Substitutions in a minibinder against a TetR/AcrR family regulator

The target is a TetR/AcrR family transcriptional regulator from Actinomycetes: MSPAPQSATTSPRGDRRREAILTALDERLRTTALDDISVADLTEAAGITRSAFYFYFESKAAAVTMLLVVVNTEALKATDMIINGPGMFRPRVTSALELLVHRVLASEHIYRALLTARTQHEPTREIWDAGRRTMATSIAEFIRAEREAGRAPEGVDASALAEGLIHINETVLERVVYHQEAPREQLLATAADMWVRTVYGRPGPEVDAGPSPTTTTADTADTDTDSATVTTFESATQPGRTS

The starting design is a 73-residue minibinder: SSDDDDKKEIAALEKLERNVSALMMAILEDVSKKIVKAAGSEEGKQLLSLFKGLVEKLEEIRKVFKELISERR

The predicted pose of the binder on its target:
Amino acid sequence: MSPAPQSATTSPRGDRRREAILTALDERLRTTALDDISVADLTEAAGITRSAFYFYFESKAAAVTMLLVVVNTEALKATDMIINGPGMFRPRVTSALELLVHRVLASEHIYRALLTARTQHEPTREIWDAGRRTMATSIAEFIRAEREAGRAPEGVDASALAEGLIHINETVLERVVYHQEAPREQLLATAADMWVRTVYGRPGPEVDAGPSPTTTTADTADTDTDSATVTTFESATQPGRTS
Amino acid sequence: SSDDDDKKEIAALEKLERNVSALMMAILEDVSKKIVKAAGSEEGKQLLSLFKGLVEKLEEIRKVFKELISERR
Repeated sequence: MSPAPQSATTSPRGDRRREAILTALDERLRTTALDDISVADLTEAAGITRSAFYFYFESKAAAVTMLLVVVNTEALKATDMIINGPGMFRPRVTSALELLVHRVLASEHIYRALLTARTQHEPTREIWDAGRRTMATSIAEFIRAEREAGRAPEGVDASALAEGLIHINETVLERVVYHQEAPREQLLATAADMWVRTVYGRPGPEVDAGPSPTTTTADTADTDTDSATVTTFESATQPGRTS
Repeated sequence: SSDDDDKKEIAALEKLERNVSALMMAILEDVSKKIVKAAGSEEGKQLLSLFKGLVEKLEEIRKVFKELISERR
């Protein structure tokens, strides 16, 4: 005898229960830090028993961890825009970071909760670190390809540079979700500049390590492009000397 | 000339790489939405394992494209 049609779905009630738990957690996280939310509050809000909660999730951190895949997907998309996108590199970085920030801000309470869970819950850290490793590998391969093509200089290990670039992006996101007072456009422009310099910068001349509080050099005959020539922070006397 | 043929082949590989990456991103996005809907179930756990595997495969595919392009330069 064939199964009756009404047996085609195995757990519509289970789907509603899982959705209710995640909805309650999402709502509470908008006003309350993850550590301050009790499982009892979630079960009451979701209209379920404590036993039912634990049937679906080992903990509230486990429930938040499932939402990390959305954040990872957005980060991977931003990375893809940077390394594979059309157009000039700096605009690609700026556009990718703007999109990533926009997406993260739509659920900033989730991102803050994940930052907390990452420090305290190994499964969250493992998933987070896997996404970071994948992004780092992709960025490192991009840098190596740019070096092979002659567009980027040889230098520091590409994997190490890739890790640094991921940290820049993470710093941007952390400042944004905690509503730092710095202007967002300036933050994004700074991050894009650091990306460009990290990938395409040239080896510089050897310089003294001494403390030289040098300011902008006298080679300001080139007007607007030289305004960025503030001698590196260690070179007070330097010295845009050109002969 | 063979230089012109290599440039055309590199451009075609670059275009193919871009299209494959776009497809992989779309698949990852769809899988991530399914994971959220299935969170707390055995299906959700299986989808999470699939997600991690797809991320790793994306990495492997990108590496293959970069190698193929490099061979033609």

The binder lays two helices across a mostly helical site. The first follows the target from Met66 to Asp80, while the second also reaches the stretch from Ile127 to Ser138. All structures and binding effects here are computed, not measured. Each mutant is built on the best design so far, called the template, and compared with it.

The first mutant combines Ser21→Ala and Ser32→Phe in the first helix. Ser21 grazes target Asp80 and Asn84, and Ser32 rests against target Val69. Adding these substitutions should make binding far weaker. No reliable bound arrangement emerges. Phenylalanine may be too bulky beside Val69, but its effect cannot be separated from the alanine's.

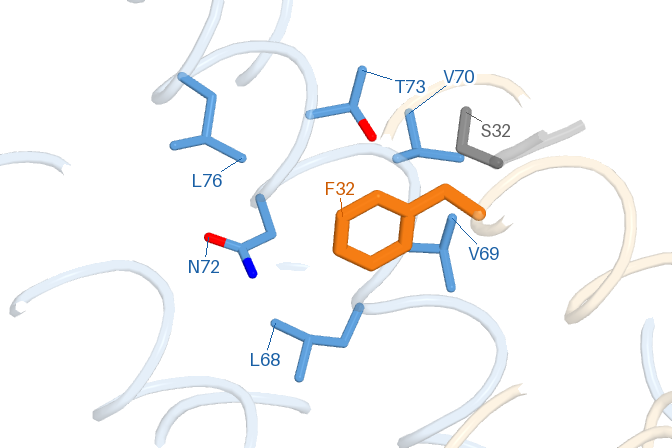
Ser32→Phe near target Val69, Asn72 and Thr73, with the old side chain gray, the new one orange and target residues blue. Each close-up shows one of several predicted models, with close polar atoms joined by dashes; the text goes by what most predictions agree on, which may be fewer bonds.

Glu29→Phe replaces a first-helix glutamate that forms a salt bridge with target Lys77 while lying near the like charge of target Glu74. One would expect this mutant to bind much more weakly than the template. It cannot be placed on the target with confidence. An aromatic ring probably suits this charged patch poorly.

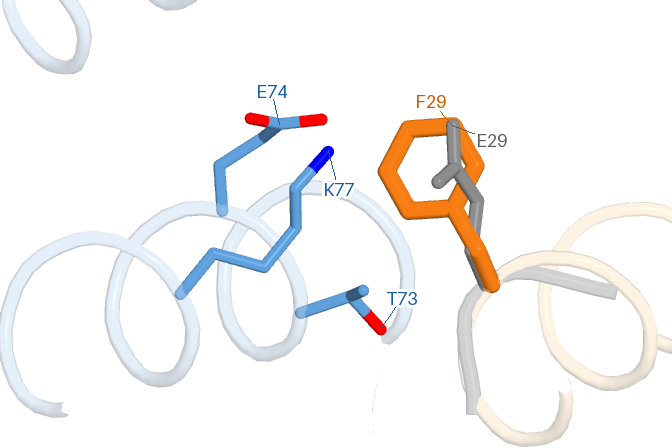
Glu29→Phe laid onto the template's pose, beside target Thr73, Glu74 and Lys77.

In the second helix, Phe51→Met changes a residue lying against target Val69 and Asn72. The computed outcome is strongly negative for binding. The binder's position is again uncertain, and a flexible methionine may be a poor stand-in for the broad, rigid ring.

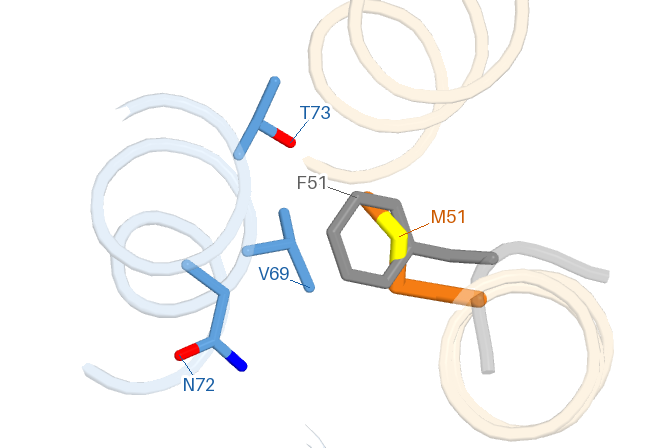
Phe51→Met with target Val69, Asn72 and Thr73.

Phe51→Tyr adds a hydroxyl to that same ring beside target Val69 and Asn72. The binder bearing it is predicted to far outperform the template, and it becomes the new template. Tyr51 keeps the Val69 contact and hydrogen-bonds to target Asn72 and Thr73, as well as to the backbone of Val69 and Thr73. The hydroxyl likely anchors the ring to polar groups that phenylalanine cannot satisfy.

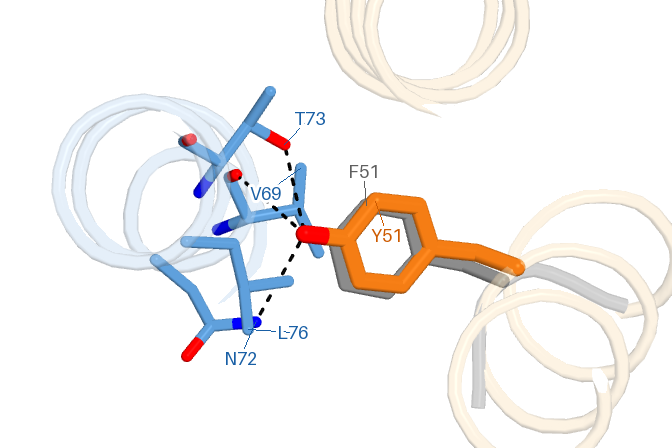
Phe51→Tyr with target Val69, Asn72, Thr73 and Leu76.

Ile35→Val and Glu59→His alter one residue in each helix. Ile35 contacts target Met66 and Val69, and Glu59 hydrogen-bonds to target Thr137. Together they should weaken binding. His59 retains that bond and reaches target Thr134, and binder Glu56 gains a salt bridge to target Arg133. However, the shorter Val35 loses Met66, and contacts with target Asp80, Asn84 and Ser138 drop away elsewhere. The lost packing may outweigh the gains.

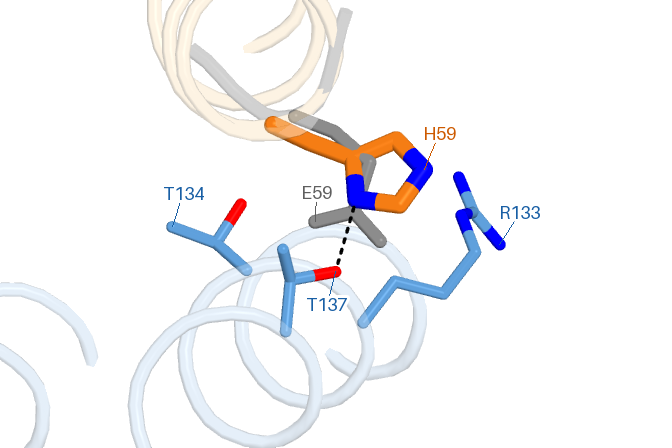
Glu59→His near target Arg133, Thr134 and Thr137, with the old binder laid onto the new pose.

Val55→Tyr enlarges a second-helix residue that only brushes target Leu76 and Thr134 in this template. One would expect much weaker binding. Tyr55 makes fuller contact with both, but binder Tyr51 loses its hydrogen bonds to target Asn72 and the Thr73 backbone. Fitting the large ring seems to disturb the anchor one helical turn away.

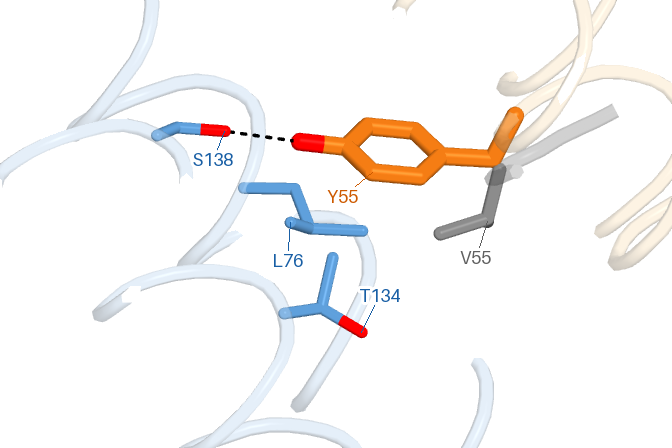
Val55→Tyr with target Leu76, Thr134 and Ser138.

The next mutant pairs Ile35→Met with Arg73→Val. Ile35 sits against target Met66 and Val69, while Arg73, at the binder's end, has no stable partner. The computed effect on binding is strongly negative. Met35 keeps both neighbors and Val73 lightly meets target Glu148, so the contacts do not explain the loss.

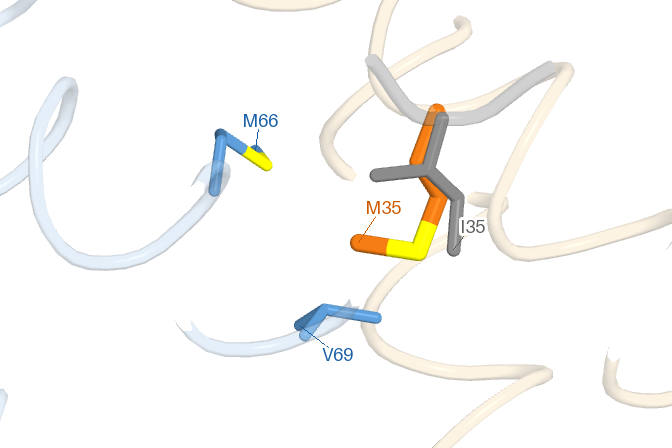
Ile35→Met with target Met66 and Val69.

Leu48→Arg changes a second-helix leucine that contacts target Met66 and Ile127. This binder is predicted to fall far short of the template. Arg48 still meets Met66 but loses Ile127. Burying a charge means stripping away its water, a cost these nonpolar neighbors probably cannot repay.

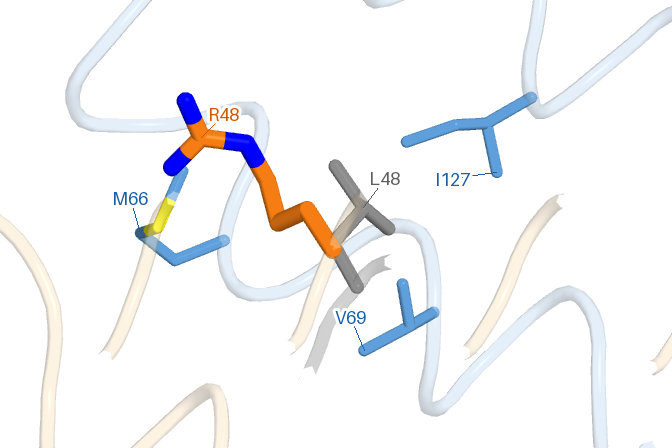
Leu48→Arg with target Met66, Val69 and Ile127.

Glu56→Ile and Glu59→Gly remove two acidic side chains from the second helix. Glu56 has no lasting target contact, whereas Glu59 hydrogen-bonds to target Thr137. Adding the pair should make binding tighter, and both are carried forward. Ile56 settles against target Ala130, while Gly59 only skims target Thr134, Thr137 and Ser138. The new nonpolar contact may help, as may shedding negative charge near an acidic part of the target, but neither substitution is tested alone.

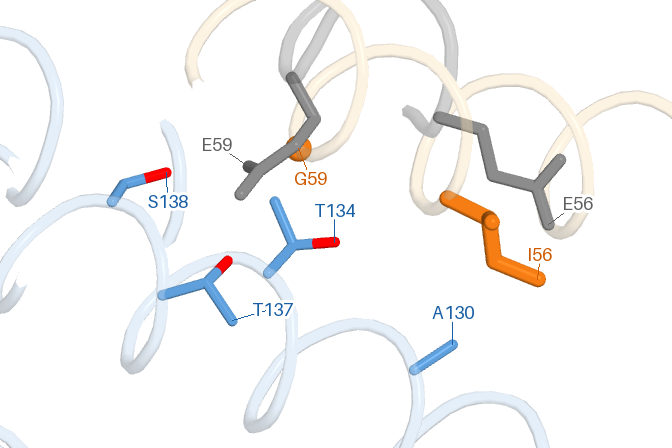
Glu56→Ile and Glu59→Gly with target Ala130, Thr134, Thr137 and Ser138.

Glu29→Gln neutralizes the residue that pairs with target Lys77 near target Glu74. One would expect this mutant to bind about as tightly as the template, which keeps Glu29. Gln29 hydrogen-bonds to Lys77. Giving up the salt bridge plausibly balances relief from the repulsion of Glu74.

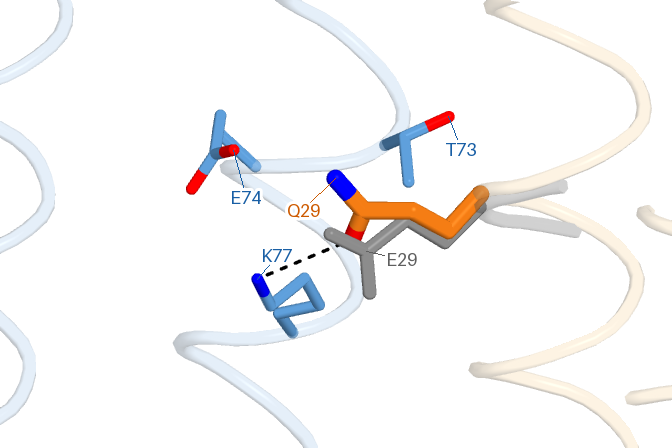
Glu29→Gln with target Thr73, Glu74 and Lys77.

Ser32→Met comes together with Val55→Thr. Ser32 touches target Val69, and Val55 now contacts target Leu76 and Ala130, with a backbone hydrogen bond to target Thr134. The computed outcome is strongly unfavorable. The binder takes a different pose, with Met32 against target Val69 and Ile127, and Thr55 against Thr134 alone. Extra bulk at position 32 or polarity at position 55 could be responsible.

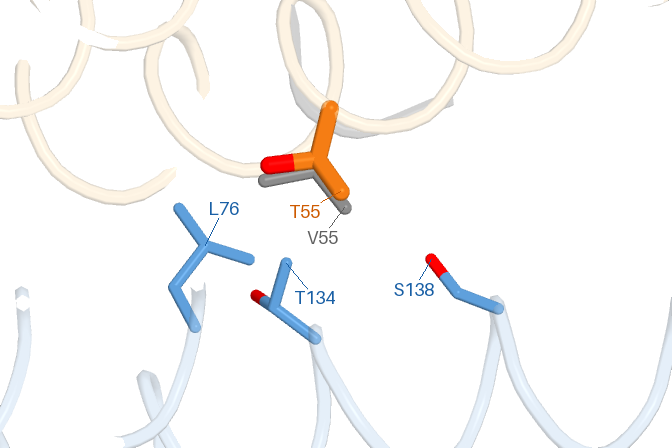
Val55→Thr near target Leu76, Thr134 and Ser138, with the old binder laid onto the new pose.

Leu48→Asn returns to the leucine beside target Met66 and Ile127. The binder bearing it is predicted to do far worse than the template. Asn48 makes only glancing contact with those residues and target Val69, and binder Arg62 loses touch with target Ile83. Since a neutral amide fares poorly too, the patch seems to need a nonpolar side chain.

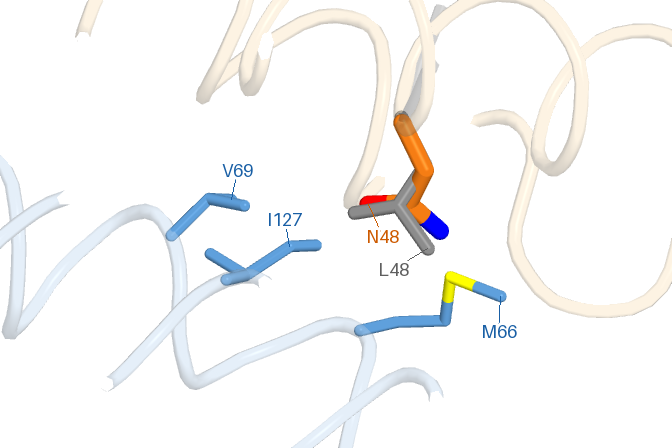
Leu48→Asn with target Met66, Val69 and Ile127.

Met25→Leu alters a first-helix residue nestled against target Leu76, Lys77 and Asp80. This substitution should tighten binding, and it joins the template. Leu25 has the same neighbors, so contacts alone do not account for the gain. Leucine has fewer rotatable bonds and may give up less freedom on binding.

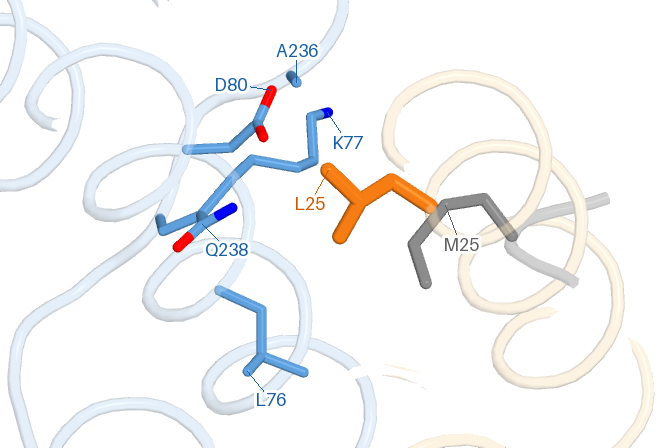
Met25→Leu with target residues including Leu76, Lys77 and Asp80.

Leu48→Ser and Leu58→Ile both fall in the second helix. Leu48 contacts target Met66 and Ile127, and Leu58 contacts target Thr134. One would expect weaker binding than the template's. Ser48 scarcely reaches Ile127 and Ile58 scarcely reaches Thr134, while binder Ala39 and Lys66 lose target Phe57 and Ala145, respectively. The result fits a preference for leucine at position 48, although Ile58 may contribute.

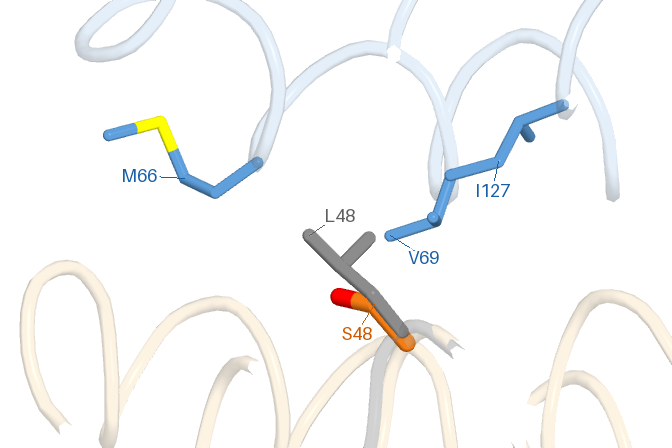
Leu48→Ser with target Met66, Val69 and Ile127.

Lys15→Arg exchanges basic residues at a first-helix position with no persistent target contact. The computed outcome is about flat, and Lys15 stays. Arg15 finds no steady partner either, which likely explains the indifference. A new contact between binder Lys52 and target Ile127 brings no evident benefit.

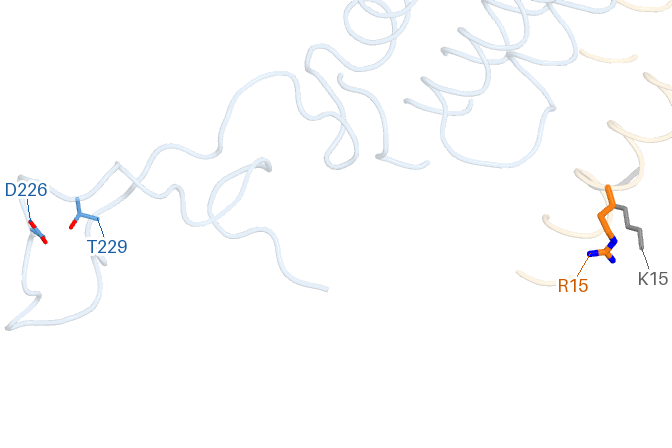
Lys15→Arg with target Asp226 and Thr229.

Leu25→Asn and Glu29→Lys sit one helical turn apart. Leu25 lies against target Leu76, Lys77 and Asp80, and Glu29 forms the salt bridge to Lys77. The binder bearing both is predicted to underperform the template. Asn25 only grazes its surroundings, Lys29 merely brushes target Thr73, and binder Lys66 loses target Ala145. Looser packing and the missing salt bridge are both plausible causes.

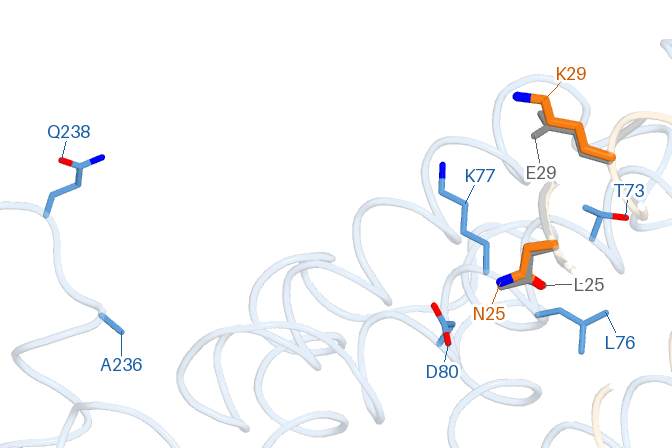
Leu25→Asn and Glu29→Lys with target residues including Thr73, Leu76, Lys77 and Asp80.

The best design of the series carries Met25→Leu, Phe51→Tyr, Glu56→Ile and Glu59→Gly. Its interface is modelled with confidence, and it is predicted to bind far better than the start. Its sequence is: SSDDDDKKEIAALEKLERNVSALMLAILEDVSKKIVKAAGSEEGKQLLSLYKGLVIKLGEIRKVFKELISERR

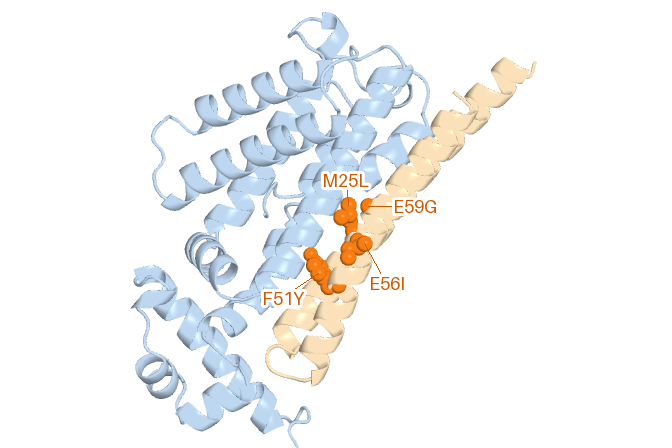
The final complex, with the target pale blue, the binder pale orange and side chains that differ from the start as orange spheres.

Against this target, the predictions most clearly favor tyrosine at binder position 51, with its ring on target Val69 and hydrogen bonds to target Asn72 and Thr73. Around it they favor nonpolar side chains of moderate size: Leu48 against target Met66 and Ile127, Leu25 beside target Leu76 and Lys77, and a compact Val55 by target Leu76 and Thr134. Keeping Ile35 and a small residue at position 32, and combining Ile56 with Gly59, are also favored, though that evidence comes only from paired substitutions.

Binder position 29 appears to need a polar partner for target Lys77, either glutamate or glutamine. The final model also has salt bridges from binder Arg62 to target Asp80 and from binder Lys52 to target Glu126, neither tested by substitution. The predictions disfavor polar or charged residues at position 48, methionine at 51, phenylalanine at 29 and tyrosine at 55, where added local contact comes with lost hydrogen bonds nearby.